The target is a DUF2949 domain-containing protein from Oscillatoriales.

Target sequence: MKGNRHDNHILQFLQEELLISTSEIAVALRHFERSGGSLPMVLYQYGFVTIEQLSRIFDWQKYQMPICPVSTQAWIG

Starting minibinder sequence: PSEYDRYVRLLERLINLAEKMAKRGSKEKRKAIEKIIKILKKILDIAEDNEDYFESNYNYIFSFMSPEELAELLKRNGLDELAEFVESQ

Folding the sequences together gives this model.
């Protein structure tokens, strides 16, 4: 089921498809919570994803529309 | 014009400028610019395919990449001229 109950689908994608470690994701989430902005861009700024992987994140996000954006507010918190 | 329209127009203008720069650049510069164009086009596609949603919820498009983040991406890839264009808009 692809709905609001799958709020961390992007985190699953980062781990399973892009193989970003849990410690790297934790670092990125801490920055994201502190400053806001775009989680893909935070990952890029820290060097955890390449420009090619950043492109893949946006490909994946295109398939999540329109269900994706509601859950991102919980991260900014 | 709406904030959505301004953002879409920014992306269109930025893509057009980047494509012109890629034609005149070195092979390495062209490769870097082409990766950026790919990302810009994906964001533009998302915005255009979901126009009604973003007209009503324009803040959500910034959760993909704000103009400030666009400028940062460009600077990190050695495309300062494009970043300055974004910052001037």
């Amino acid at each position: 089921m692809k709905g609001n109950r799958h709020d961390n689908h992007i985190l699953q994608f980062l781990q399973e498809e892009l193989l970003i470690s849990t410690s790297e994701i934790a670092v990125a989430l801490r920055h994201f919570e502190r400053s806001g902005g775009s989680l893909p861009m935070v990952l890029y700024q820290y060097g955890f994803v390449t420009i090619e992987q950043l492109s893949r994140i946006f490909d994946w996000q295109k398939y999540q529309m329109p269900i994706c954006p509601v859950s991102t507010q919980a991260w900014i918190g | 014009p709406s904030e959505y329209d301004r953002y879409v127009r920014l992306l269109e203008r930025l893509i057009n400028l980047a494509e012109k720069m890629a034609k005149r650049g070195s092979k390495e510069k062209r490769k870097a610019i082409e990766k950026i164009i790919k990302i810009l086009k994906k964001i533009l596609d998302i915005a255009e395919d979901n126009e009604d949603y973003f007209e009503s919820n324009y803040n959500y498009i910034f959760s993909f990449m704000s103009p400030e983040e666009l400028a940062e991406l460009l600077k990190r890839n050695g495309l300062d001229e494009l970043a300055e264009f974004v910052e001037s808009q």

All structures and binding effects described here are computed predictions, not measurements.

Is complex formation with the target favoured or disfavoured by R76Y?

Prediction: Disfavoured, so the parent sequence (the best design so far) is kept. The binder's Arg76 lies against the target's Tyr44 and Gln45 and hydrogen-bonds to the Gln45 backbone. The variant cannot be placed reliably on the target, perhaps because a rigid ring cannot reproduce arginine's flexible reach.

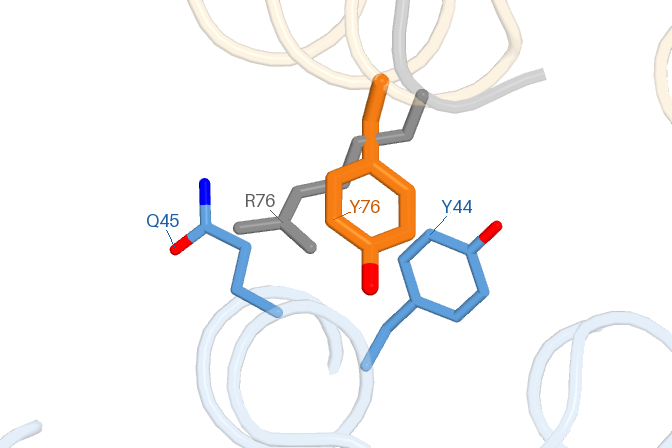
R76Y beside the target's Tyr44 and Gln45, with the old side chain gray, the new one orange and target residues blue. In every panel, a dashed line is a polar contact in that particular model; the text follows the consensus of the predictions, so the two can differ.

Do Y60A and L73V together favour or disfavour binding?

Prediction: They strongly disfavour it. In the parent sequence, Tyr60 hydrogen-bonds to the target's Gln73, and Leu73 rests on the target's Met41 and Tyr44. Both replacements are shorter and may fall short of those partners, but no dependable complex emerges to show which matters.

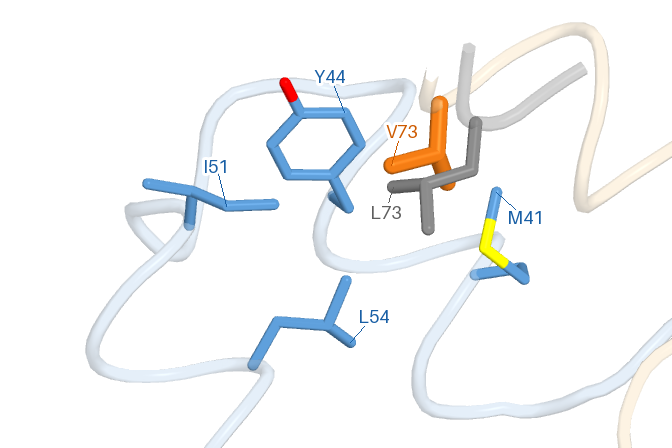
L73V with the target's Met41, Tyr44, Ile51 and Leu54.

Can L73M be regarded as beneficial for engagement of the target?

Prediction: No, it is detrimental. Methionine keeps the hydrophobic character of the binder's Leu73, yet the binding arrangement becomes uncertain. The surface formed by the target's Met41 and Tyr44 may need leucine's particular shape.

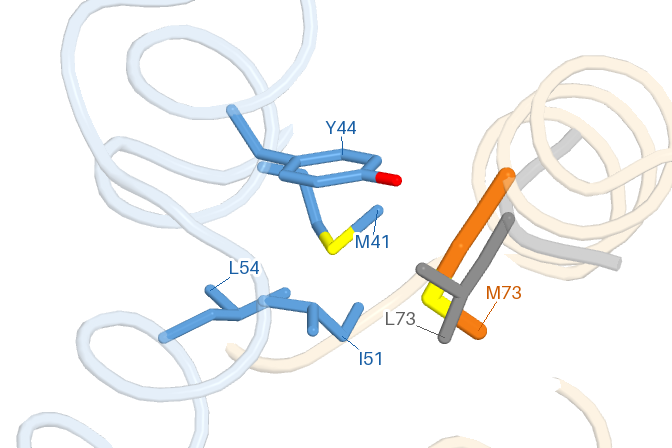
L73M near the target's Met41, Tyr44, Ile51 and Leu54.

Does I39M reduce the binder's affinity for the target?

Prediction: Yes, affinity seems to fall sharply. The binder's Ile39, on its second helix, nestles among the target's Ile51, Leu54, Ser55 and Phe58. The variant finds no convincing placement, suggesting that this largely hydrophobic patch prefers a compact, branched side chain to a long, flexible one.

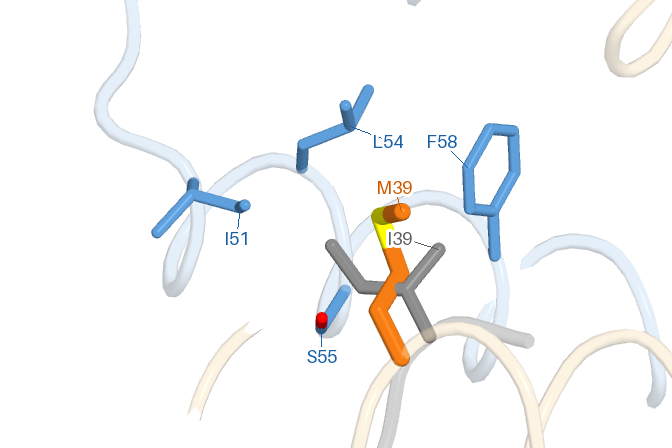
I39M among the target's Ile51, Leu54, Ser55 and Phe58.

Would E69Q with E72K be a step backward for this binder?

Prediction: Yes, binding worsens. On the binder's fifth helix, both glutamates touch the target's Met41, and Glu69 also contacts Gly37 and Ser38 there, hydrogen-bonding to the Ser38 backbone. The edits remove one negative charge and reverse another, which may weaken that bond or upset the local electrostatics. The variant's geometry is too uncertain to tell.

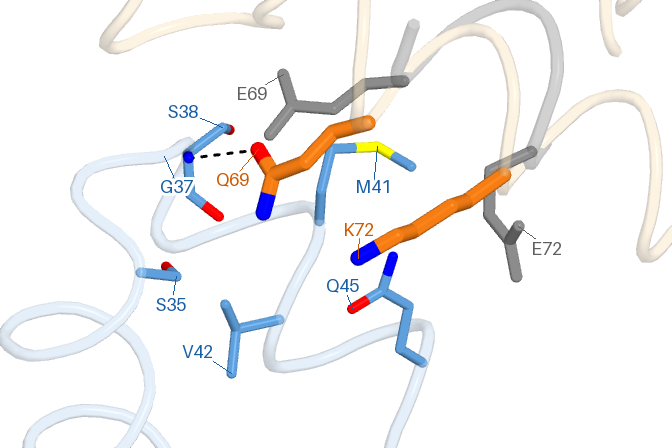
E69Q and E72K facing the target's Gly37, Ser38, Met41 and Gln45.

With I39Y, is binding to the target tightened or loosened?

Prediction: Loosened, by the look of it. The binder docks differently, with Tyr39 keeping the target's Ile51 and hydrogen-bonding to its Tyr44, but leaving Leu54, Ser55 and Phe58. The ring is probably too bulky for the site isoleucine occupies.

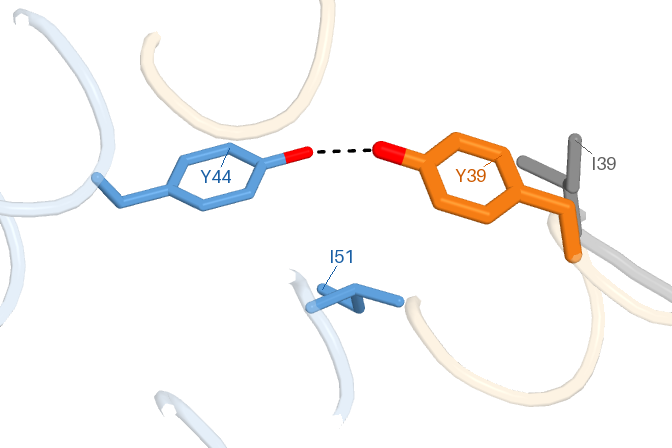
I39Y with the target's Tyr44 and Ile51, the old binder superimposed on the new pose.

Is complex formation favoured or disfavoured by F64E with L73I?

Prediction: Heavily disfavoured. The binder's Phe64 lies against the target's Phe58, Gln61 and Met65, while its backbone hydrogen-bonds to the target's Ser38. Glutamate would bring a charge into mostly nonpolar surroundings, and isoleucine changes the branching that meets the target's Met41 and Tyr44. Either could explain why no clear complex is obtained.

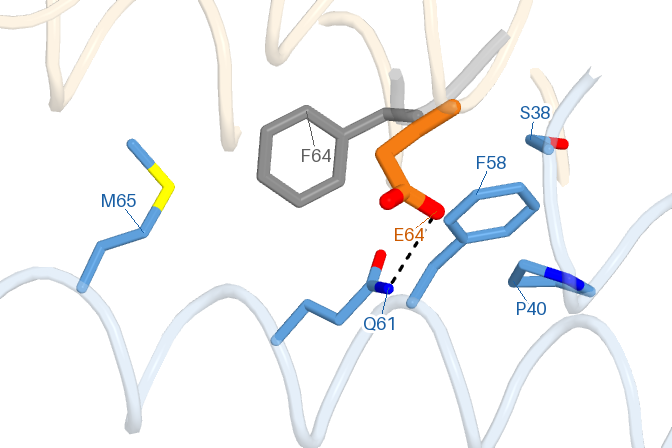
F64E near the target's Ser38, Pro40, Phe58, Gln61 and Met65.

Does the combination of K38N, I39Y and F64M favour or disfavour binding?

Prediction: It greatly disfavours binding. The binder's Lys38 only grazes the target's Ser55, whereas its Ile39 and Phe64 both press on the target's Phe58. I39Y is already unfavourable alone, and replacing Phe64 may disturb the same patch further, but the variant has no trustworthy placement to examine.

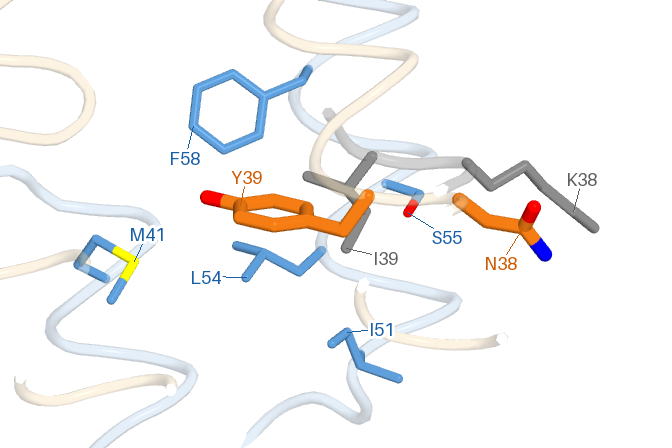
I39Y and K38N with the target's Met41, Ile51, Leu54, Ser55 and Phe58.

Can N59E with E72F be regarded as beneficial for engagement of the target?

Prediction: Yes, highly beneficial, and this variant becomes the parent sequence. Where the binder's Glu72 touches the target's Met41, Phe72 lies against its Tyr44 and Gln45. The binder's Ser63 gains a backbone hydrogen bond to the target's Ser38, while its Arg76 stops packing against the target's Gln45. Binder position 59 has no lasting contact before or after. Aromatic packing against tyrosine is a plausible source of the gain, although neither edit is tested alone.

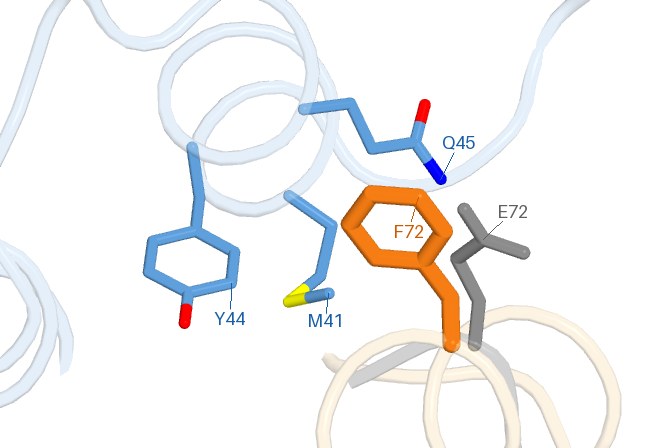
E72F beside the target's Met41, Tyr44 and Gln45.

Does E69N reduce the binder's affinity for the target?

Prediction: Yes, affinity seems to decrease. The binder's Asn69 still touches the target's Met41 but loses Ser38, including the hydrogen bond to its backbone. Farther away, packing against the target's Ile51, Leu54 and Met65 also thins. Glutamate's length and charge probably help hold the binder in register.

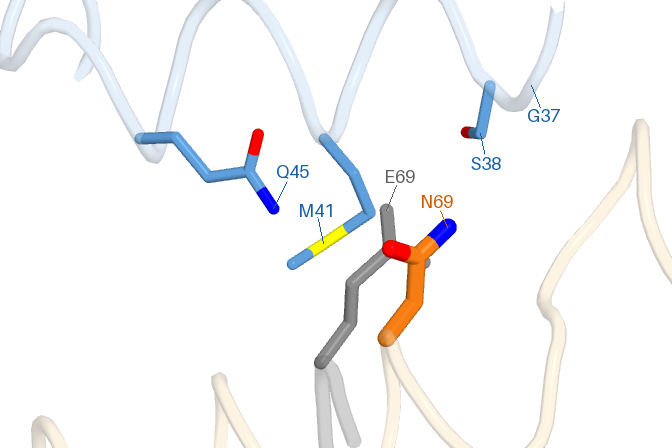
E69N near the target's Gly37, Ser38, Met41 and Gln45.

Would F72Y be a step backward for this binder?

Prediction: No, more like standing still, and Phe72 stays in the parent sequence. Either ring rests on the target's Tyr44 and Gln45, so the added hydroxyl appears tolerated but unrewarded.

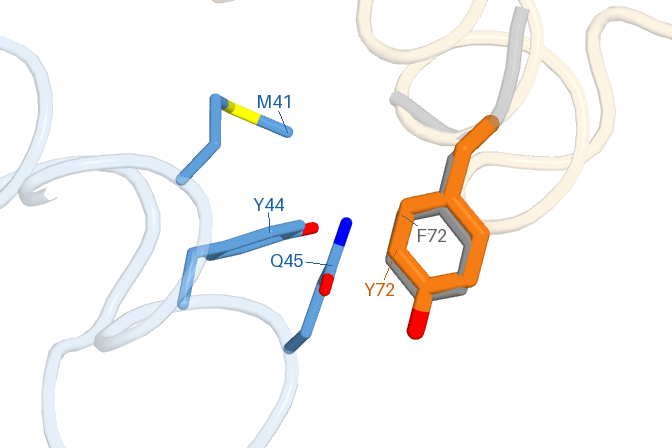
F72Y beside the target's Met41, Tyr44 and Gln45.

With Y60E, is binding tightened or loosened?

Prediction: Tightened, by the look of it, and the edit is carried forward. The binder's Tyr60 no longer has its initial hydrogen bond to the target's Gln73, and neither it nor Glu60 keeps a persistent contact. The contacts therefore do not explain the gain.

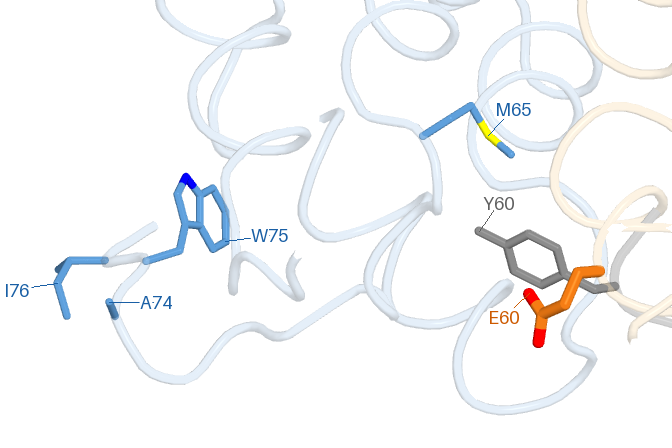
Y60E with the target's Met65, Ala74, Trp75 and Ile76.

Is complex formation favoured or disfavoured by K42R with F64T?

Prediction: Disfavoured. The binder's Arg42 keeps lysine's salt bridge to the target's Asp59 and reaches its Phe58 and Lys62, but gives up the hydrogen bond to its Ser55. The binder's Thr64 retains the backbone bond to the target's Ser38 and contact with Phe58, while losing Gln61 and Met65. The missing hydrogen bond or the smaller, more polar residue at 64 could be responsible.

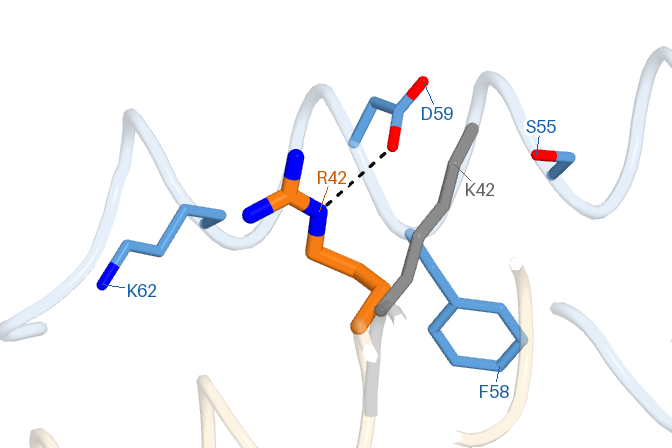
K42R among the target's Ser55, Phe58, Asp59 and Lys62.

Do I36V, I39V and F64L together favour or disfavour binding?

Prediction: They favour it, and all three enter the parent sequence. The binder's Val36 only brushes the target's Ile51, which Ile36 contacts fully. Its Val39 holds the target's Ile51, Ser55 and Phe58 but releases Leu54. Its Leu64 keeps only the backbone bond to the target's Ser38, while its Ile46 gains contact with the target's Phe58. Smaller hydrophobic side chains may let the helices settle better, though no single edit can be credited.

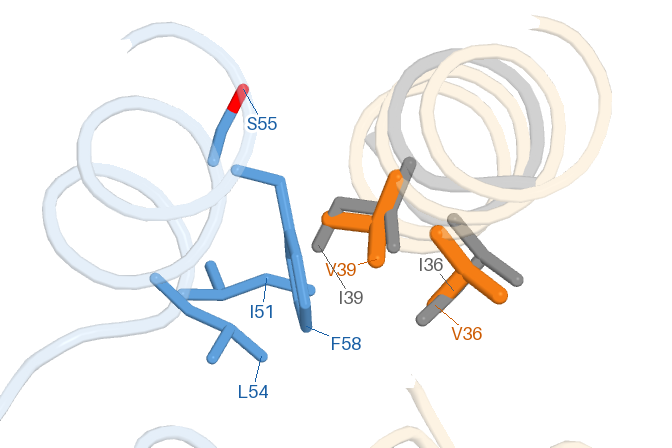
I39V and I36V facing the target's Ile51, Leu54, Ser55 and Phe58.

Can S63H, E69N and R76A together be regarded as beneficial for engagement?

Prediction: No, they are detrimental. The binder's His63 keeps the backbone bond to the target's Ser38 and adds contact with Gly37. Its Asn69 trades the target's Ser38 for hydrogen bonds to Gln45 and the Ser35 backbone. Its Ala76 still touches the target's Tyr44 but cannot bond to the Gln45 backbone as arginine does. Elsewhere, the binder's Leu64 reaches the target's Phe58, while its Asp45 loses a salt bridge to the target's Lys62. The new bonds apparently do not repay the losses, consistent with E69N alone.

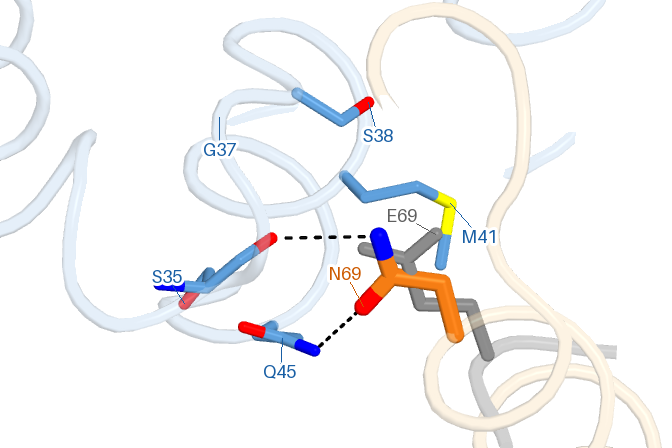
E69N with the target's Ser35, Gly37, Ser38, Met41 and Gln45.

Does S63H with L70A reduce the binder's affinity for the target?

Prediction: No, affinity seems steady, and the parent sequence is retained. The binder's His63 preserves the bond to the target's Ser38 and touches its Ile67, while binder position 70 makes no regular contact either way. Packing is gained on the target's Leu54 and Met65 and lost on its Phe58, changes that may cancel. Because position 63 bonds through the backbone, its side chain may matter little.

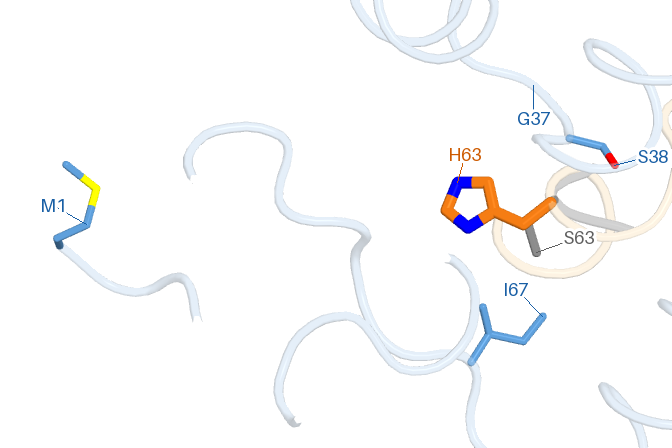
S63H near the target's Met1, Gly37, Ser38 and Ile67.

The best design overall carries I36V, I39V, N59E, Y60E, E72F and F64L. Its interface is modelled with confidence, and it is predicted to bind far better than the starting design.

Final sequence: PSEYDRYVRLLERLINLAEKMAKRGSKEKRKAIEKVIKVLKKILDIAEDNEDYFESNYEEIFSLMSPEELAFLLKRNGLDELAEFVESQ

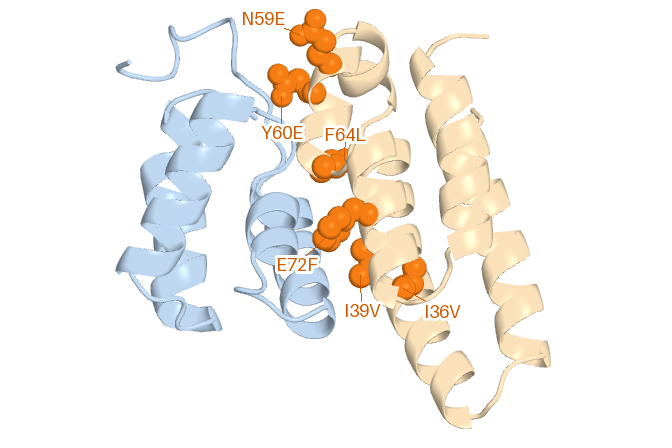
The final complex, with the target pale blue, the binder pale orange and side chains that differ from the start as orange spheres.

The predictions favour a binder that covers two hydrophobic areas of this target. Around the target's Ile51 and Phe58, they prefer compact valine or isoleucine at binder position 39, supported by Ile43, Ile46 and Met65. Around the target's Met41, Tyr44 and Gln45, they prefer phenylalanine or tyrosine at binder position 72, leucine at 73 and arginine at 76, with the binder's Asn77 hydrogen-bonding to Tyr44.

Polar contacts frame these areas. The target's Ser38 bonds with the binder's Glu69 and its backbone at 63 and 64, where the best designs carry leucine or phenylalanine at 64. The binder's Lys35 and Lys42 pair with the target's Glu52 and Asp59, and its Asp45 and Asp49 with the target's Lys62. Glutamate is also preferred at binder position 60, for no evident structural reason. The predictions argue against long or bulky side chains at 39, asparagine at 69, methionine at 73 and tyrosine at 76. Polar residues at 64 and valine or isoleucine at 73 also look unpromising, though they appear only alongside other edits.